# Tracing a minibinder across a histidine phosphatase surface

A tyrosine next to a glycine marked this site on the target, a histidine phosphatase family protein from a Bacteroidota bacterium. The starting design, a 73-residue minibinder, laid two helices across the surrounding surface. All structures and binding effects were computed rather than measured, and they may be mistaken.

Target sequence: MKLLHIVRHGKSSWDYPGIDDLDRPLIDKGIKNVIATGNYLLENYGQPDIIISSPAIRALHTAMLLARTCSVPYGKIIIDERIYESYSSTIIEAVEEMPALYQSLVVVGHNPMLTEFCNLFLPDYLENLPTAGLATLTFDIKDWNIVNQQPVASKVFFPRKE

Starting binder: SLASYEERREEFNEFMEEIDDQILEEFKEGKNDGEDSEDVIKELREILRQMRKKFRKYNKDQKEFFKEIKEEQ

Computed backbone of the complex, before any changes:
């Protein structure tokens, strides 16, 4: 069984004039919601093996919070540049490159690409994956070739209503 | 070697825990005055950029290390 966890970064600030979009930080509420998502993830699915993050600070800090919450070493966080300002198909490529020995992956990224990605696999249409929202896809596969695969289970978790 | 990999991983994790603690401290300073000052913004940005730079370097070094081990086996 392969577990693919899709997480949208926590709520971030718009209140820092002149800051690059790549450097926009999480706000305190965003931090709390990511921790709640991490607790839910650990309790229901166990420890992830790898966390793939976009280079945006809000995504990377989300990945660090998930790692700390789930007791994943920070060294298991991988920045993949394709997760920032890209298409849902580049998320598939990033996932497919992962070693078959890994059973549980987290991808931390951005909308609309994450919501679009989830809708490739979810049985019911997802209008919006909220900040810190989690979609878990369970595949009965031996490697990370997920193209044209149907999950055997799926679950969406929202740390709070948006 | 495996021992060298484990040592580098431990060092990286310790460094990143210090960075995470610094980020939290900057948020506490910003919340205490109720306003975002230019100094708080500058400190946070520096910490966050250091974080990303360190992850990028670590990811690159680990990728090359595993590639070398895989080729040796």
């Amino acid at each position: 069984m392969k577990l693919l966890h899709i997480v949208r970064h926590g709520k971030s600030s718009w209140d820092y004039p002149g800051i690059d979009d790549l450097d926009r930080p999480l706000i305190d509420k965003g931090i709390k919601n990511v921790i709640a998502t991490g607790n839910y993830l650990l309790e229901n699915y166990g420890q992830p093996d790898i966390i793939i993050s976009s280079p945006a600070i809000r995504a990377l800090h989300t990945a660090m919070l998930l790692a700390r919450t789930c007791s994943v070493p920070y060294g298991k966080i991988i920045i993949d540049e394709r997760i920032y300002e890209s298409y849902s198909s580049t998320i598939i490529e990033a996932v497919e490159e992962m070693p078959a020995l890994y059973q549980s992956l987290v991808v931390v990224g951005h909308n609309p690409m994450l919501t679009e990605f989830c809708n490739l696999f979810l049985p019911d249409y997802l209008e919006n994956l909220p900040t810190a929202g989690l979609a878990t896809l369970t595949f009965d596969i031996k490697d990370w070739n997920i193209v044209n695969q149907q999950p055997v289970a799926s679950k969406v978790f929202f740390p709070r209503k948006e | 070697s495996l021992a060298s990999y484990e040592e580098r991983r431990e060092e990286f994790n310790e460094f990143m825990e210090e960075i995470d603690d610094q980020i939290l401290e900057e948020f506490k300073e910003g919340k205490n005055d109720g306003e975002d000052s230019e100094d708080v913004i500058k400190e946070l940005r520096e910490i966050l950029r250091q974080m990303r730079k360190k992850f990028r370097k670590y990811n690159k070094d680990q990728k090359e290390f595993f590639k070398e081990i895989k080729e040796e086996q």

Substitutions always refer to the binder. Each variant was built on, and compared with, the best design at the time, called the parent.

## 1. R45M

Variant R45M was annotated as affinity-enhancing in the prediction. In the binder's second helix, Arg45 had rested against target Ile19 without forming a salt bridge. Methionine kept that contact and added target Asp23 and Pro25, suggesting that a flexible, uncharged chain fitted this loop-lined patch better. The variant became the parent.

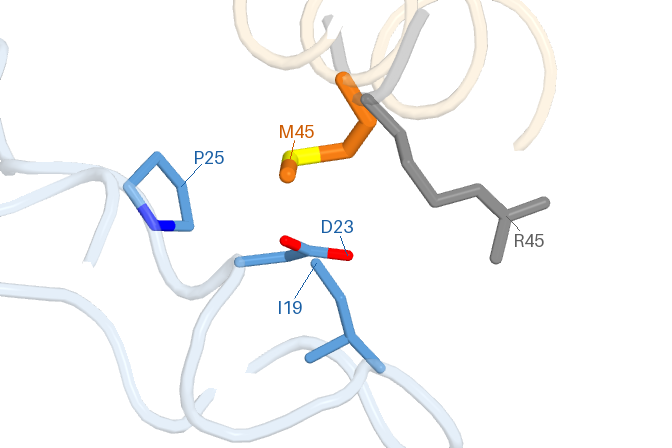
R45M beside target Ile19, Asp23 and Pro25, with the old side chain in gray, the new one in orange and target residues in blue. Only one of the repeated predictions is pictured each time, with dashes for its possible hydrogen bonds; some don't hold up in repeat predictions, and the text doesn't count them.

## 2. Y58F

One would expect the Y58F variant to bind more tightly than its parent. Both rings lay against target Gly75 from the second helix, so the direct contact did not explain the gain. The tyrosine hydroxyl had shown no hydrogen bond to the target, and removing it may have spared the cost of burying an unpaired polar group. Phe58 was carried forward.

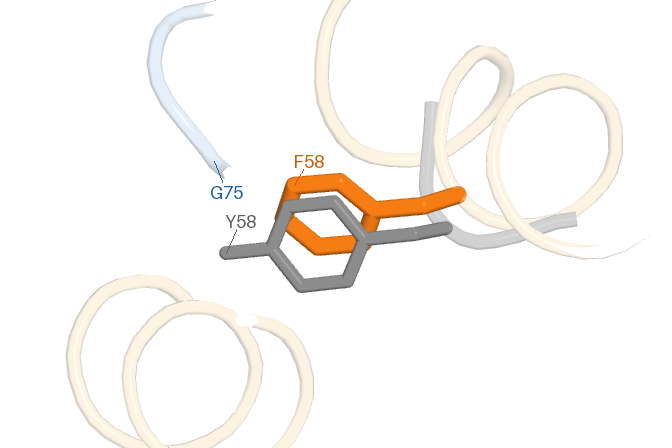
Y58F next to target Gly75.

## 3. F27N, R49D, N59S

Together, F27N, R49D and N59S were predicted to be unfavorable for binding. In the first helix, Asn27 largely gave up the phenylalanine's packing on target Ile31 and His61. Asp49 replaced a salt bridge to target Asp23 with a nearby like charge, while Ser59 preserved the hydrogen bond to the backbone of target Ile79. Lost packing and repulsion were both plausible causes, and the set was dropped.

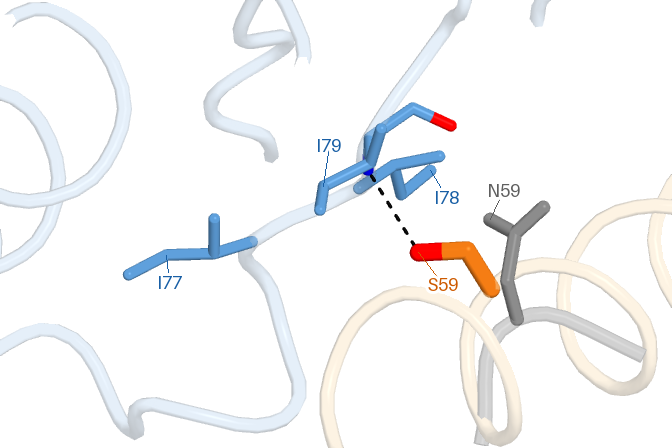
N59S alongside target Ile77, Ile78 and Ile79.

## 4. F27Y, L48V, F65L

With F27Y, L48V and F65L, the modelled interaction was severely undermined. Tyr27 traded packing on target Ile31 and His61 for a hydrogen bond to target Asp28. Val48 touched target Leu60, His61 and Met64 as well as Ile57, and Leu65 lost a marginal contact with target Tyr102. The wider contacts at position 48 did not rescue the variant, but no single substitution could be blamed. The parent stood.

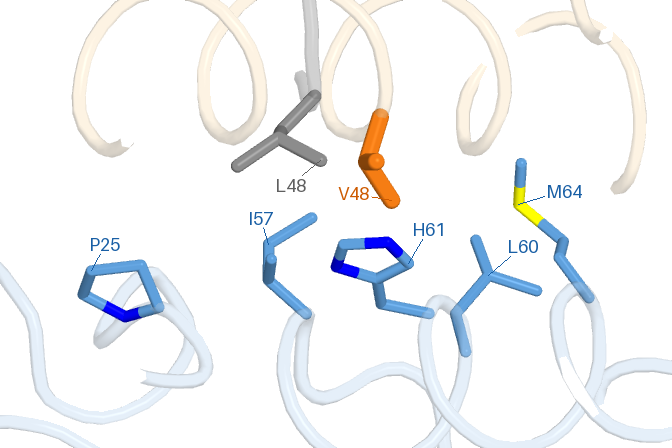
L48V among target Pro25, Ile57, Leu60, His61 and Met64.

## 5. R52I

The prediction marked R52I as strongly affinity-lowering. From the middle of the second helix, Arg52 had formed a salt bridge with target Asp23, hydrogen-bonded to the backbone of target Leu22 and Pro55, and packed along target Ile57 and Leu60. Isoleucine retained only packing on Pro55 and Leu60. This pocket appeared to need a long chain ending in charged hydrogen-bond donors, and Arg52 stayed.

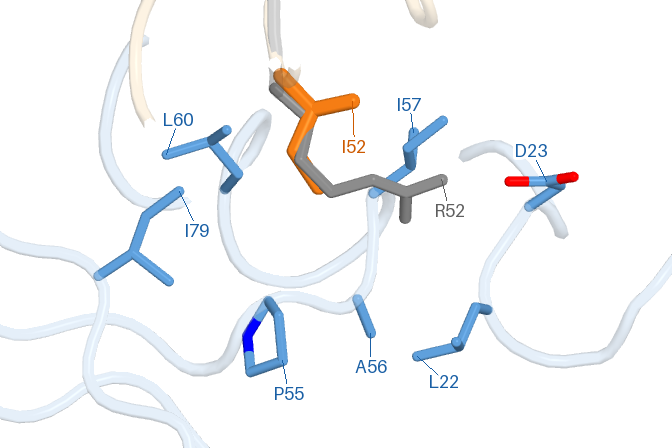
R52I amid target Leu22, Asp23, Pro55, Ile57 and Leu60.

## 6. F12Y, F66L, I69E

The variant carrying F12Y, F66L and I69E would be expected to bind more weakly than the parent. Tyr12 kept target Gly75 but lost Tyr74. Leu66 still occupied the patch around target Ile78, Met98, Pro99 and Tyr102, while Glu69 exchanged packing on target Leu101 for a hydrogen bond to Tyr102. Placing a charge on this largely nonpolar surface may have contributed. None was kept.

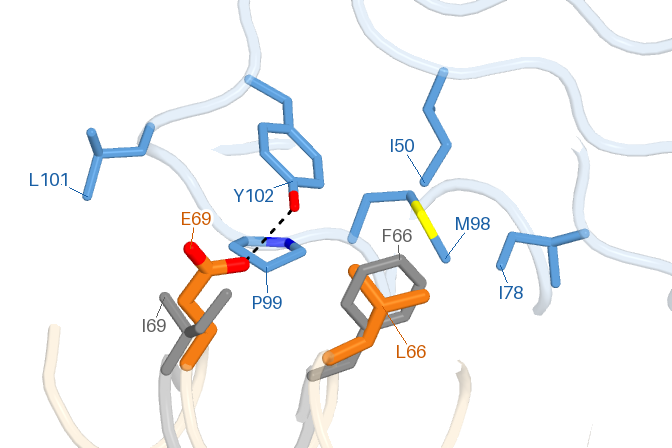
F66L and I69E against target Ile50, Ile78, Met98, Pro99, Leu101 and Tyr102.

## 7. K70R

K70R was computed to be neutral for binding. Near the end of the second helix, lysine had hydrogen-bonded to the backbone of target Glu96 and Glu97. Arginine kept the bond to Glu97 and the packing on target Pro99, so either basic side chain seemed adequate. The parent kept Lys70.

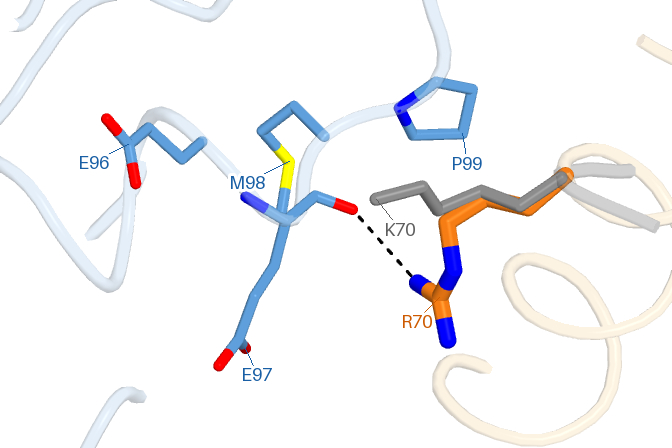
K70R near target Glu96, Glu97, Met98 and Pro99.

## 8. F55L

Due to F55L, the predicted interaction was greatly weakened. Phe55, on the second helix, had spanned target Leu60 and Met64 on a helix and Ile77 and Ile79 on a strand. Leucine reached only the isoleucines. Hydrophobicity alone was apparently insufficient without the ring's breadth, and Phe55 was retained.

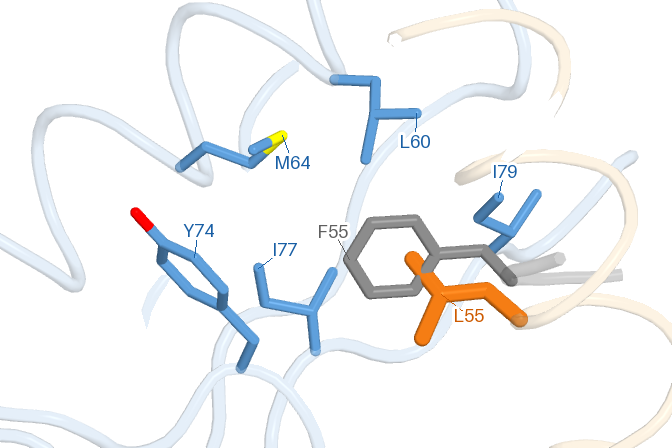
F55L facing target Leu60, Met64, Tyr74, Ile77 and Ile79.

## 9. M16E, E17D, R49E

The combination of M16E, E17D and R49E was predicted to lower affinity sharply. Glu16 lost methionine's contact with target Met64 and paired with target Arg68, while binder Asp20 lost its own bridge to that arginine. Asp17 no longer rested on target Tyr74. Glu49 put a negative charge beside target Asp23, as Asp49 had, again hinting at repulsion without isolating it. The variant was discarded.

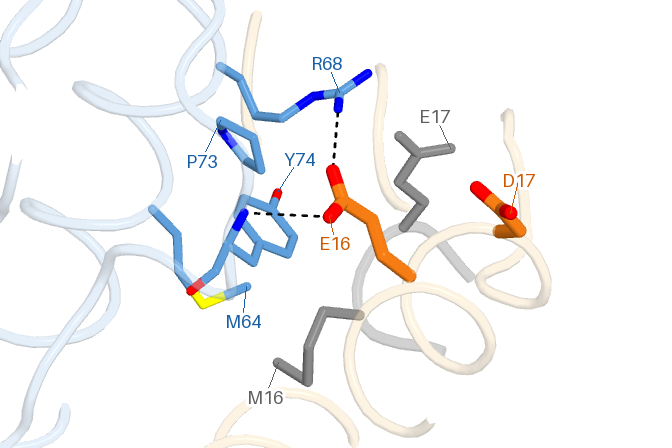
M16E and E17D near target Met64, Arg68, Pro73 and Tyr74.

## 10. D20Q, L48Y, Q62E

One would expect D20Q, L48Y and Q62E together to leave binding about as tight as the parent's. Gln20 gave up the salt bridge to target Arg68 but hydrogen-bonded to target His61, Tyr74 and the Met64 backbone. Tyr48 added contacts with target Pro25 and His61. Glu62, lacking glutamine's amide donor, lost bonds to the backbone of target Gly75 and Ile77. Gains and losses may have cancelled, and the parent was unchanged.

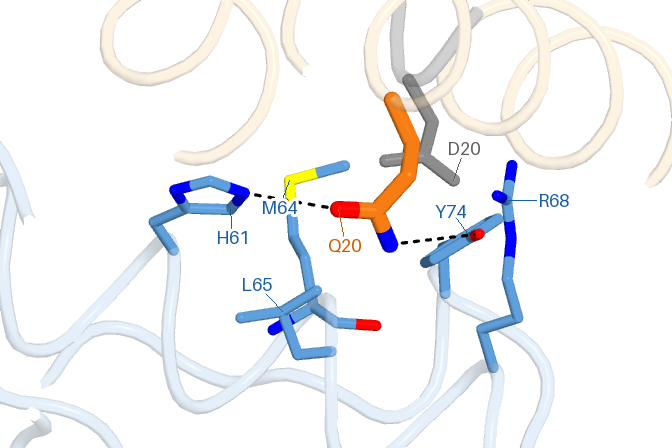
D20Q among target His61, Met64, Leu65, Arg68 and Tyr74.

## 11. L24D, I41K, R49Y

As a set, L24D, I41K and R49Y were favorable for predicted binding. Leu24 had made no lasting target contact, whereas Asp24 formed a salt bridge with target Arg68. Lys41 kept the packing on target Tyr16 and added a salt bridge and a backbone hydrogen bond to target Asp15. Tyr49 replaced arginine's bridge to target Asp23 with a hydrogen bond and packing. The new charge pairs may have helped, though no substitution was tested alone. All three entered the parent.

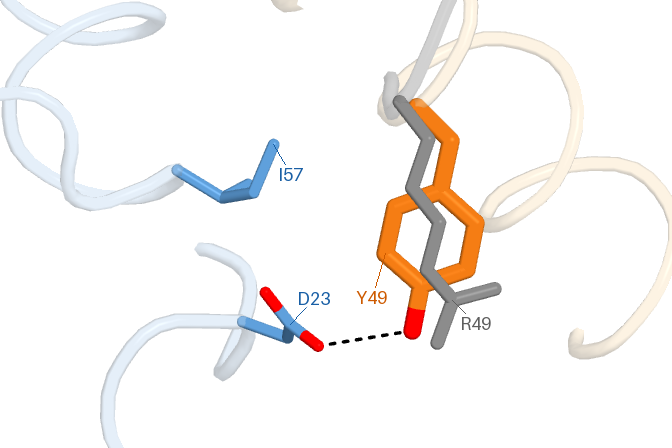
R49Y beside target Asp23 and Ile57.

## 12. N59Q

N59Q left the modelled interaction essentially undisturbed. Both amides hydrogen-bonded from the second helix to the backbone of target Ile79, as serine also had. This strand edge seemed to accept polar side chains of different lengths. Asn59 remained.

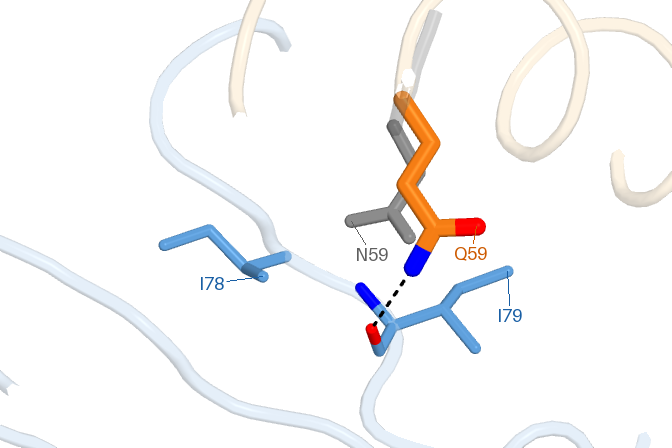
N59Q next to target Ile78 and Ile79.

## 13. L48Y

On its own, L48Y was annotated as affinity-preserving in the prediction. Leucine had packed only on target Ile57, and tyrosine added target Pro25 and His61, with a hydrogen bond to the histidine. Neighboring binder Tyr49, however, lost its hold on target Asp23, which may have offset the gain. The parent kept Leu48.

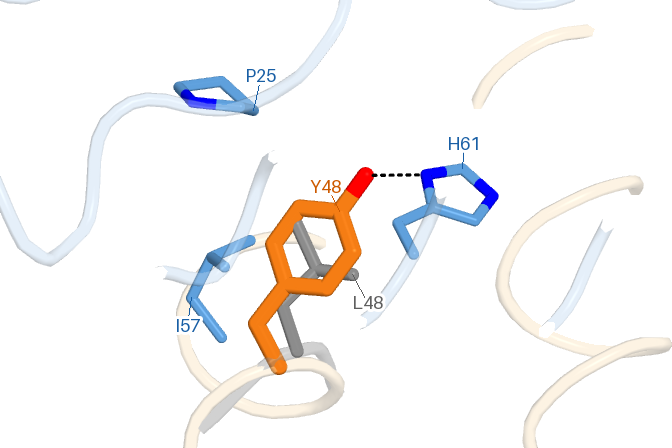
L48Y against target Pro25, Ile57 and His61.

## 14. D20L, E38K, L48Y

Weaker binding would be expected of the D20L, E38K and L48Y variant. Leu20 still packed on target Met64, Arg68 and Tyr74, but could form neither the salt bridge to Arg68 nor the hydrogen bond to Tyr74. Position 38 had no stable target contact before or after, and Tyr48 repeated its earlier contacts. Since L48Y alone had been neutral, lost polarity at position 20 was the likeliest cause, although a charge effect from Lys38 could not be excluded. The set was not adopted.

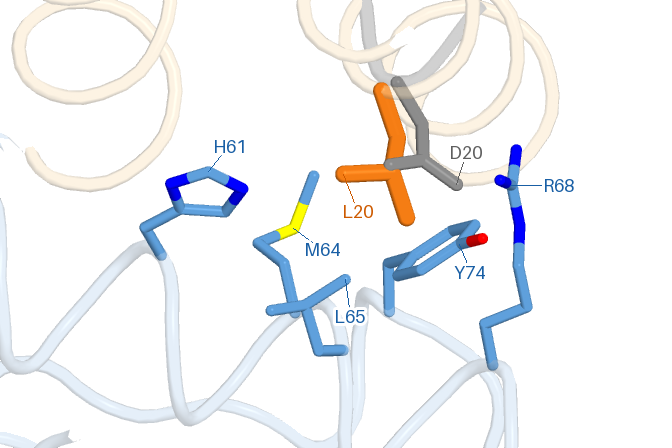
D20L amid target His61, Met64, Leu65, Arg68 and Tyr74.

## 15. E17D

E17D was neutral for computed binding. Glu17 had leaned on target Tyr74 from the first helix, and the shorter aspartate only grazed it. That contact appeared dispensable, which pointed to M16E or R49E as the more probable liabilities in variant 9. Glu17 stayed.

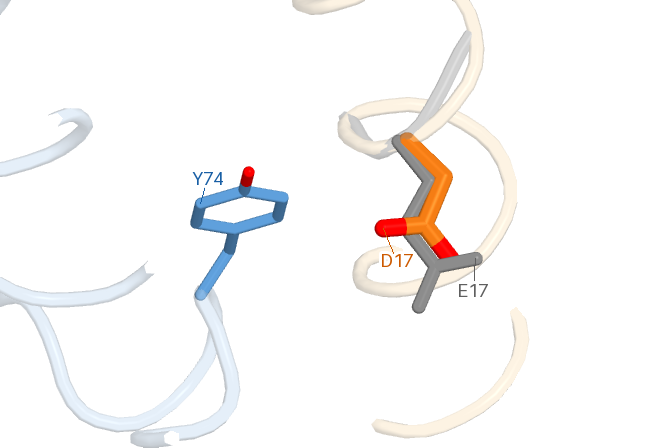
E17D beside target Tyr74.

## 16. E17S, L48Y, R52E

With E17S, L48Y and R52E, the predicted interaction was undermined. Ser17 scarcely reached target Tyr74, and Tyr48 again engaged target Pro25, Ile57 and His61. Glu52 lost arginine's bonding and packing and set a like charge near target Asp23. Given the earlier tolerance at positions 17 and 48, R52E was the probable cause. The parent was kept.

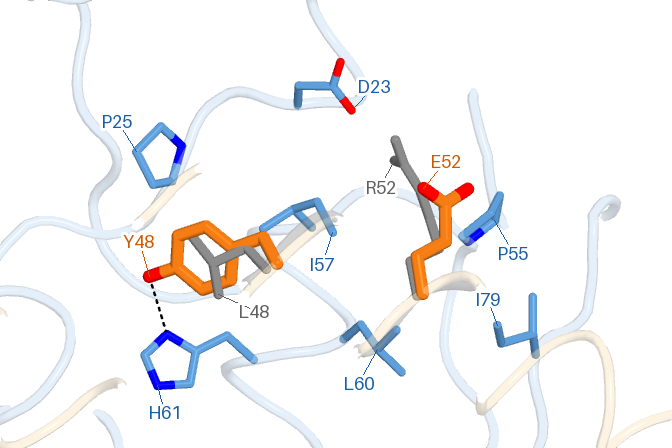
R52E and L48Y among target Asp23, Pro25, Pro55, Ile57, Leu60, His61 and Ile79.

## The final design

Variant 11 was the best overall, carrying L24D, I41K, R45M, R49Y and Y58F. It was predicted to bind far better than the starting design, with a confidently modelled interface.

Final binder: SLASYEERREEFNEFMEEIDDQIDEEFKEGKNDGEDSEDVKKELMEILYQMRKKFRKFNKDQKEFFKEIKEEQ

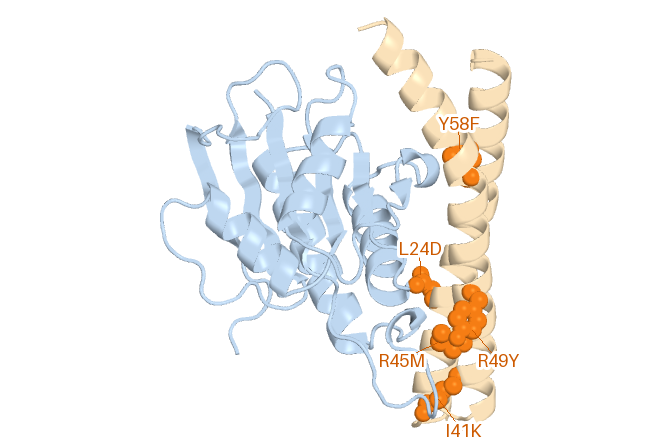
The final complex, with the target in pale blue, the binder in pale orange and side chains that differ from the start as orange spheres.

## What this target wants

The predictions favored two anchors on the binder's second helix: arginine at 52, engaging target Asp23 and the nearby backbone, and a broad aromatic ring at 55, covering target Leu60, Met64, Ile77 and Ile79. They also favored methionine at 45 against target Ile19 and Pro25, and phenylalanine over tyrosine at 58 against target Gly75.

Evidence from combined substitutions was less direct. It supported a hydrogen-bonding residue at binder position 20 near target Tyr74 and Arg68, nonpolar packing at 12, 16, 27 and 69, and the trio of Asp24, Lys41 and Tyr49 facing target Arg68, Asp15 and Asp23, respectively. Binder positions 17, 59 and 70 tolerated conservative changes, and 48 accepted tyrosine without a net gain.

The predictions disfavored shrinking either anchor and, more tentatively, placing acidic side chains at binder positions 49 or 52 beside target Asp23.